Client: The target is the C-terminal part of the sporulation initiation factor Spo0A from Clostridia: MTKQEKAEGEHMRKVYRLIRQLGMTSKYKGYYYVAEAVMMSMELQDYPIKITKDIYPHLAKKFKSTPVNIEHDIRTVINVCWTANKETMDRIAGYPLRYRPTNSEFVDMLAYYLVQTEYEEEEEQNPLMGNPQFKACQNLSGGL

The starting design is this nanobody: EVQLVESGGGLVQAGGSLRLSCVASGIRSNFNNAAWYRQPPGNERDWVATIRGERLIYADSVKGRFTVSRDNAKNTLYLQMNSLEPEDTATYYCWDVIRDIWGQGTLVTVSS

Modelled complex:
Amino acid sequence: MTKQEKAEGEHMRKVYRLIRQLGMTSKYKGYYYVAEAVMMSMELQDYPIKITKDIYPHLAKKFKSTPVNIEHDIRTVINVCWTANKETMDRIAGYPLRYRPTNSEFVDMLAYYLVQTEYEEEEEQNPLMGNPQFKACQNLSGGL
Amino acid sequence: EVQLVESGGGLVQAGGSLRLSCVASGIRSNFNNAAWYRQPPGNERDWVATIRGERLIYADSVKGRFTVSRDNAKNTLYLQMNSLEPEDTATYYCWDVIRDIWGQGTLVTVSS
Repeated sequence: MTKQEKAEGEHMRKVYRLIRQLGMTSKYKGYYYVAEAVMMSMELQDYPIKITKDIYPHLAKKFKSTPVNIEHDIRTVINVCWTANKETMDRIAGYPLRYRPTNSEFVDMLAYYLVQTEYEEEEEQNPLMGNPQFKACQNLSGGL
Repeated sequence: EVQLVESGGGLVQAGGSLRLSCVASGIRSNFNNAAWYRQPPGNERDWVATIRGERLIYADSVKGRFTVSRDNAKNTLYLQMNSLEPEDTATYYCWDVIRDIWGQGTLVTVSS
């Protein structure tokens, strides 16, 4: 297993853990679609991704479905999360959501949360503990 | 140990301004996912504003009057409060969303 394959496997496990906390289960087709969509958004966070243009066609091809059915199945699981676990959705968003998020907003919200969680976990394992001098040294480029 | 400490509260007349600070200690924080909440006397905590990356999101009751900002070199999150009203009287808390850590709060009292 390559180094990249190990990292992707770890990210995929974190994605599934988060969506299970939201109340999604494998009984919903959207469970797998959301997981894949979130992975795609995490990998290309500096590249603008359009859910209709970039994500739905990929998922439709991979899961032998159509973009319309992909969209519908994702919306279905978001409705389940909205109804059953709104408090968790609000925590992930960082504010009380007034309206159920769109498919695009939901995917983006989860991807951002997971990226920030990973970034902050790396900082906590860093021995700096609020030392600005170490932070300044880390801003020197390139080297490991 | 990780802590958030708010400051800058006080007594101010209606129409006045205050700037609150929230300083992180025990960690490096860039405040990429943080929020301000407030608790009016005898009431539940209400959401005020959230910073999520470059996105700033405000409760309707404070939009246009309050501004969130940060200074990562100082490990500090700010809440600039302008055009204060008596209904803004509350204890203000900062919240690190990812770590689920709250500060102790700073009291703001707006008099008529």

How does it sit?

Consultant: The structures are models, so every effect on binding is a prediction, not a measurement. Numbering runs sequentially along each chain, not by an antibody scheme.

The nanobody's W47, T50, I57, W95 and V97 lie along the target's R91 to P96, where a helix runs into a loop. Its N32, R52 and G53 gather around Y112 on another target helix. Further along that helix, I98 of CDR3 rests against Y113, Q116, T117 and E120, and R99 meets an acidic patch. The binder's R55 and D60 form salt bridges with the target's D108 and R98, respectively.

Client: Take N30→S in CDR1, where the asparagine has no steady contact with the target. What happens?

Consultant: The mutant is expected to be a stronger binder and becomes the template, the design that further mutations build on. S30 lies against the target's Y119 and hydrogen-bonds to E123 through both backbone and side chain. The pose shifts, and the binder's I27 reaches the target's E124. The small hydroxyl side chain may help CDR1 settle beside the helix in this pose.

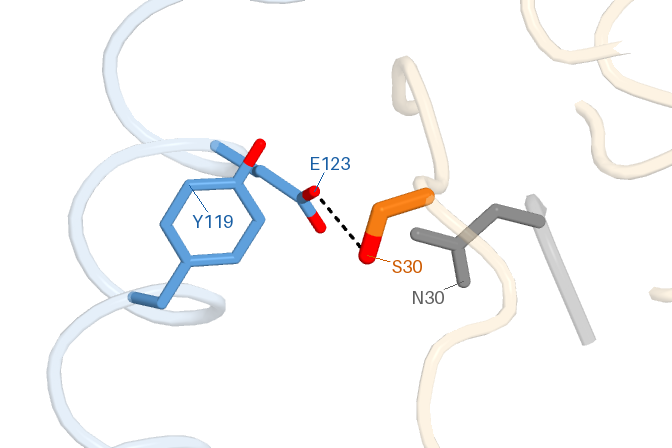
N30→S near the target's Y119 and E123, with the old side chain gray, the new one orange and target residues blue. Throughout, dashed lines are the polar contacts of just the one model drawn; the description keeps to bonds found in a majority of the models.

Client: What about R99→Y in CDR3? The arginine forms salt bridges with the target's E120, E123 and E124, and also lies against E120 and hydrogen-bonds to its backbone.

Consultant: That is computed to be strongly unfavorable, so R99 stays. The mutant has no reliable predicted placement on the target. Tyrosine cannot supply the positive charge that suits a cluster of glutamates, which is the likely cause.

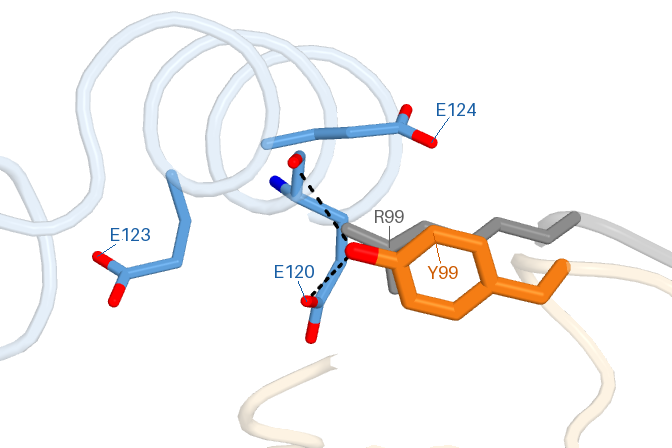
R99→Y beside the target's E120, E123 and E124.

Client: N32 in CDR1 hydrogen-bonds through its backbone to the target's Y112. How does N32→Q fare?

Consultant: We expect a weaker binder, and the template is unchanged. Glutamine keeps the backbone bond, adds a side-chain bond to Y112 and touches the target's Q116. But the pose shifts, bringing the binder's K63 near the target's R98, both positive. The longer side chain may win its contacts at the expense of the overall fit.

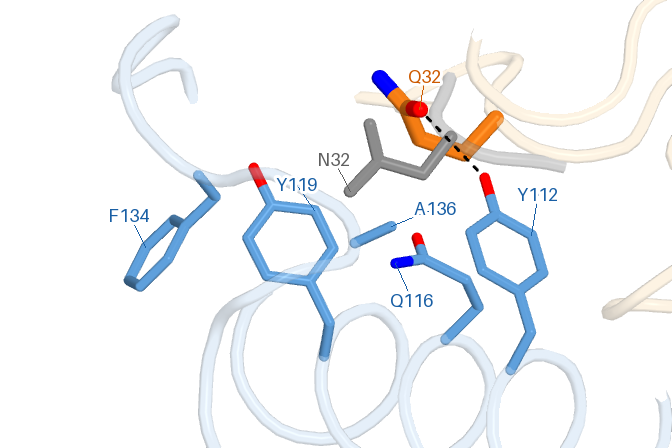
N32→Q with the target's Y112, Q116 and Y119.

Client: Next door, N33 rests against the target's Y112. What does N33→F do?

Consultant: This mutation is computed to be strongly favorable and is carried forward. Phenylalanine still meets Y112 and also reaches the target's A93 and G94. A large nonpolar ring probably fills the space between these parts of the target better than a small polar amide.

The pose shifts too. The binder's V97 gains a backbone hydrogen bond to the target's R91, while T50 loses touch with the target's Y95 and R99 gives up its bond to the E120 backbone.

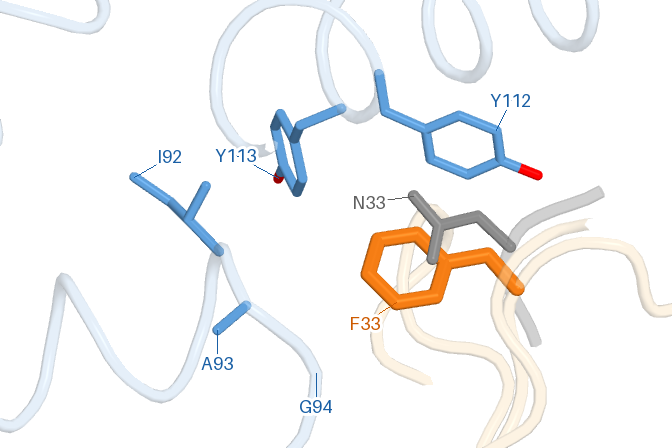
N33→F among the target's A93, G94, Y112 and Y113.

Client: In CDR2, T50 sits against the target's G94 and hydrogen-bonds to its backbone. And with T50→D?

Consultant: A much weaker binder is expected, with no dependable pose, so threonine remains. Its hydroxyl can donate a hydrogen bond to a backbone carbonyl, which a charged aspartate cannot. Burying that charge against the loop is probably costly as well.

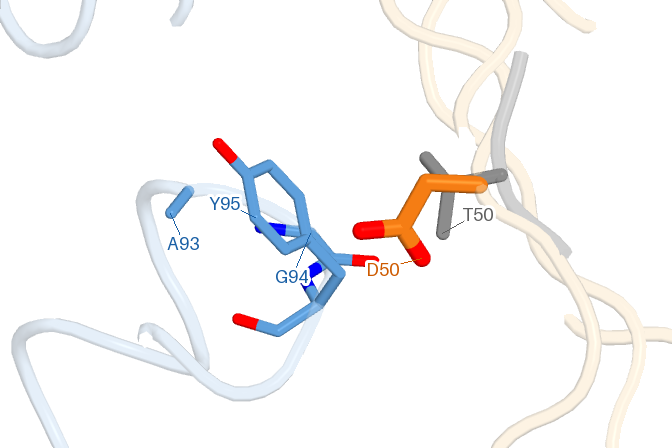
T50→D, laid onto the template's pose, beside the target's A93, G94 and Y95.

Client: In the present template, S30 has no steady target contact. What comes of reverting it with S30→N?

Consultant: The reversion is computed to be neutral, and serine stays. Asparagine only grazes the target's Y119. Serine's earlier advantage seems to depend on the pose, since its bonds to E123 are not held steadily once F33 is in place.

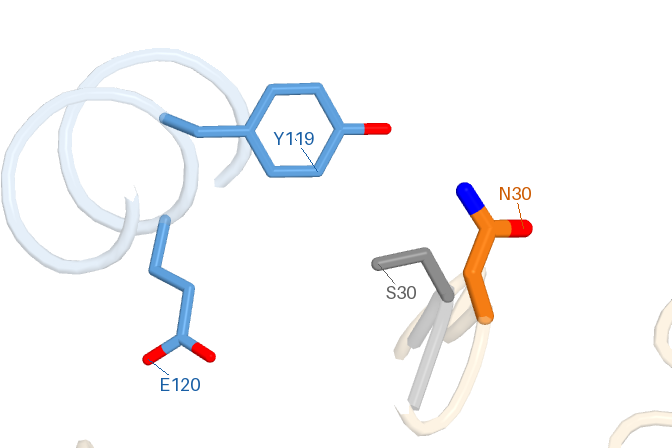
S30→N near the target's Y119 and E120.

Client: D96 in CDR3 also lacks a steady contact now, though it lies near the target's E120 in the starting design. What about D96→K?

Consultant: The mutant is expected to be a stronger binder and takes over as the template. Lysine only brushes E120, so the likely benefit is a better charge match near the acidic patch, without a fixed salt bridge. Elsewhere, the binder's S30 regains its bonds to E123, R28 hydrogen-bonds to the backbone of the target's G130, and R99 no longer lies against E120.

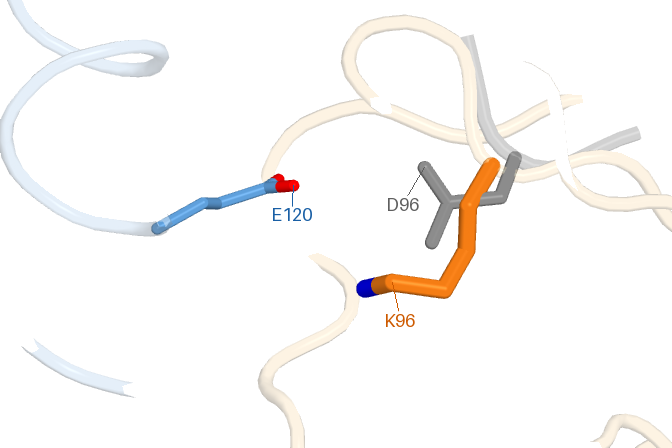
D96→K near the target's E120.

Client: G53 in CDR2 makes a backbone hydrogen bond to the target's Y112. How does G53→F turn out?

Consultant: It is computed to be unfavorable and is dropped. The backbone bond survives and the new ring lies against Y112, so the contacts do not explain the loss. Such bulk may be awkward in this part of CDR2.

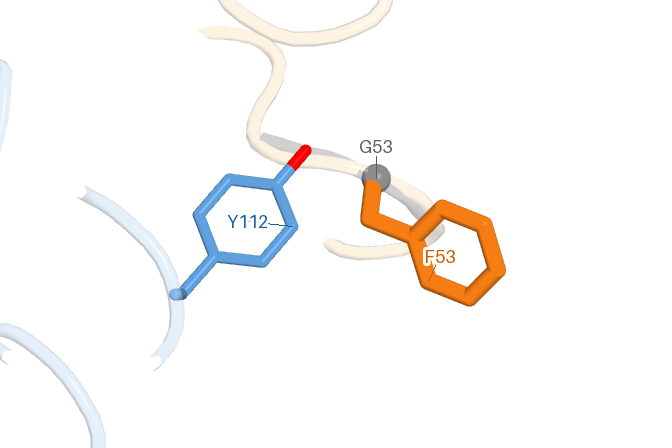
G53→F beside the target's Y112, with the template binder laid onto the mutant's pose.

Client: R28 in CDR1 rests against the target's G130 and N131 and bonds to the G130 backbone. Does R28→K change anything?

Consultant: Predicted binding is about the same, and the template keeps arginine. Lysine makes only glancing contact with the target's E123, P127, M129, G130 and N131. Losing the hydrogen bond has no clear cost, which suggests that this loop is a minor contributor.

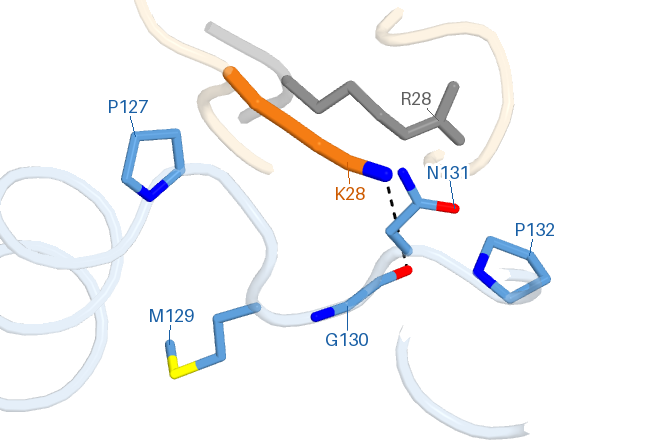
R28→K along the target's P127, M129, G130 and N131.

Client: And I57→V in CDR2, where isoleucine leans on the target's Y95?

Consultant: The computed effect is negligible, so I57 is retained. Valine still meets Y95, and the binder's T50 now touches it too. Either branched nonpolar side chain seems enough for that ring.

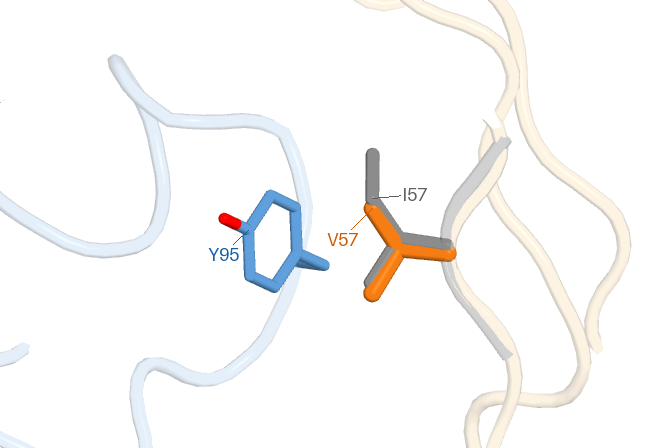
I57→V against the target's Y95.

Client: Back at G53, with its backbone bond to the target's Y112, what does G53→A give?

Consultant: The mutant is expected to bind about as well as the template, which keeps glycine. Alanine preserves the bond and touches Y112, while the binder's R28 loses its bond to G130. Taken with the phenylalanine result, this suggests that a methyl group is tolerated here but a large ring is a burden.

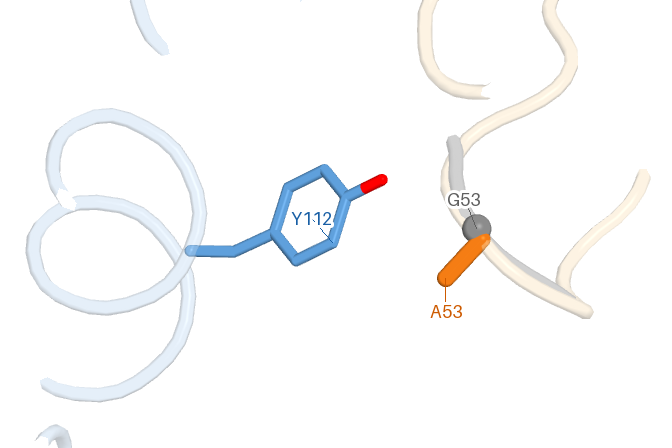
G53→A beside the target's Y112.

Client: D100 in CDR3 lies against the target's R91. What is the prediction for D100→W?

Consultant: A weaker binder is expected, so aspartate stays. Tryptophan still touches R91, but the binder's W95 no longer does, and R28 and R52 lose their bonds to the backbones of the target's G130 and A93. New contacts, F33 with Y113, R99 with E120 and a salt bridge from R52 to the target's D108, do not compensate. The large ring may disturb its neighbors, and it removes a negative charge beside an arginine.

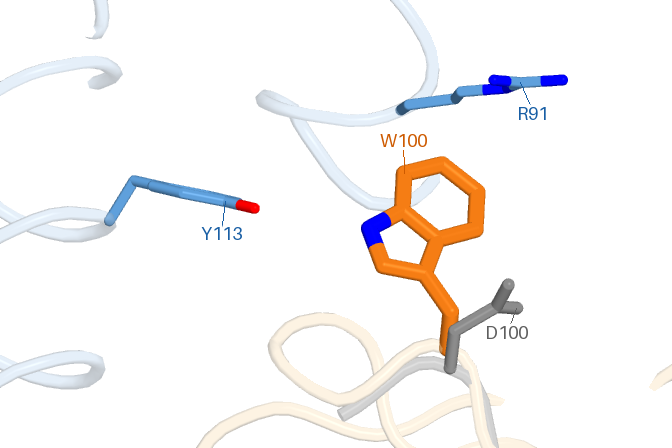
D100→W with the target's R91 and Y113.

Client: What about T50→Y, replacing the threonine that touches and hydrogen-bonds to the target's G94?

Consultant: It is computed to be strongly unfavorable and is not kept. Tyrosine meets the target's Y95 but loses both interactions with G94. The binder's R52 trades its bond to A93 for a salt bridge with D108, and F33 touches Y113. Tyrosine has a hydroxyl, but probably holds it too far out. With aspartate also faring badly, the site appears to need a compact, neutral hydrogen-bond donor.

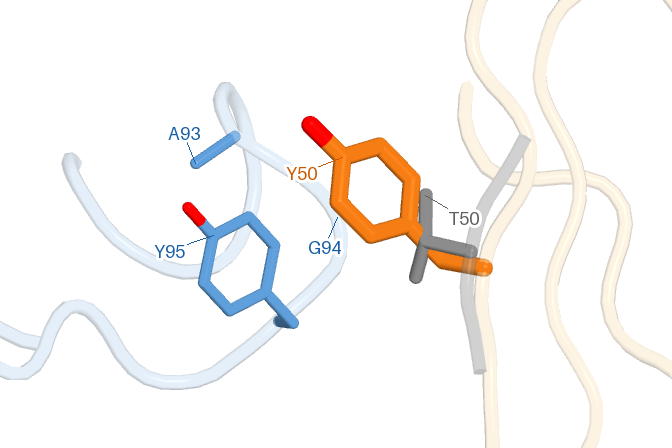
T50→Y beside the target's A93, G94 and Y95.

Client: Consider N32→D, at the residue whose backbone bonds to the target's Y112. What follows?

Consultant: The mutation is computed to be essentially neutral, and N32 remains. Aspartate keeps the same backbone bond. It is about the size of asparagine whereas glutamine is longer, so length seems to matter more than charge here.

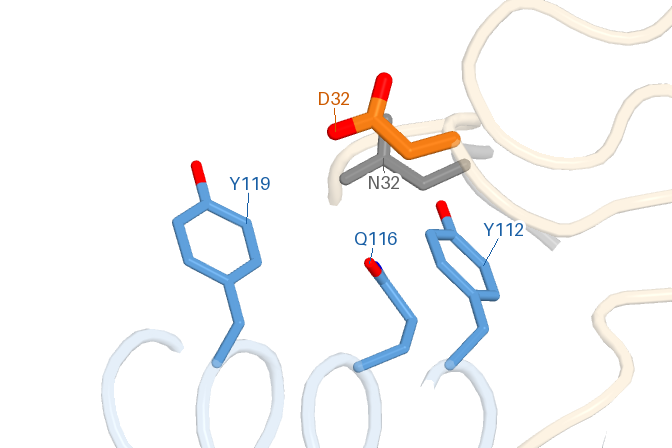
N32→D with the target's Y112, Q116 and Y119.

Client: R52 in CDR2 lies against the target's Y112 and hydrogen-bonds to the A93 backbone. How does R52→W do?

Consultant: This mutant is expected to be a much weaker binder and is set aside. It finds no convincing position on the target. A slender, flexible arginine can run past Y112 and still reach the backbone, which a broad, rigid tryptophan probably cannot.

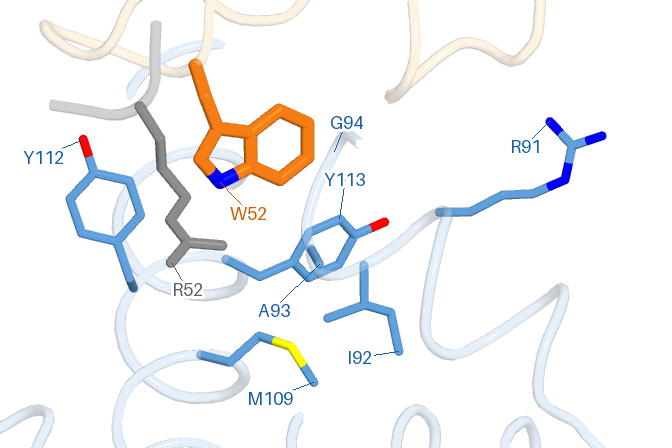
R52→W among the target's A93, G94, M109 and Y112.

Client: Which design comes out best overall?

Consultant: The template carrying N30→S, N33→F and D96→K. It is expected to be a much stronger binder than the start, and its interface is modeled with confidence. Its sequence is: EVQLVESGGGLVQAGGSLRLSCVASGIRSSFNFAAWYRQPPGNERDWVATIRGERLIYADSVKGRFTVSRDNAKNTLYLQMNSLEPEDTATYYCWKVIRDIWGQGTLVTVSS

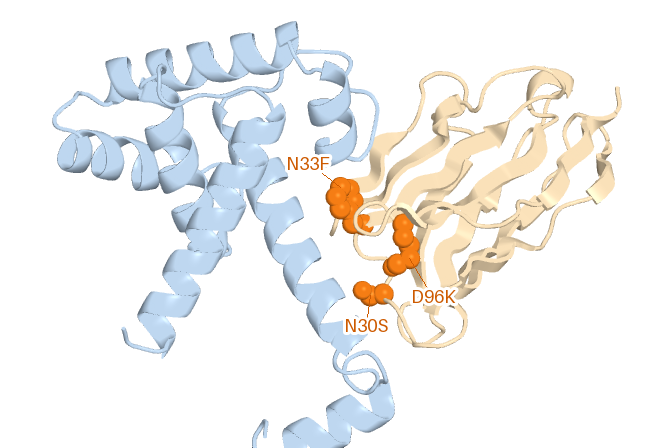
The whole final complex, with the target pale blue, the binder pale orange and the side chains that differ from the start as orange spheres.

Client: So what does this target want from a binder?

Consultant: The predictions favor a close fit between the target's A93 to Y95 stretch and its Y112. On the binder, that means an aromatic ring at 33, a compact hydroxyl side chain at 50 and arginine at 52. Positions 32 and 53 bond through their backbones and are best kept short, with asparagine or aspartate at 32 and glycine or alanine at 53. Isoleucine or valine at 57 suits the target's Y95. The binder's W47, W95, V97 and I98 add nonpolar contact, though no mutant tests them.

Near the target's E120, E123 and E124, the predictions favor positive charge, with arginine at 99 and lysine at 96. Serine at 30 helps in some settings, and 28 accepts either arginine or lysine. They disfavor aspartate at 50, a longer side chain at 32, and the large rings tried at 50, 52, 53, 99 and 100, even where the larger residue makes a new contact.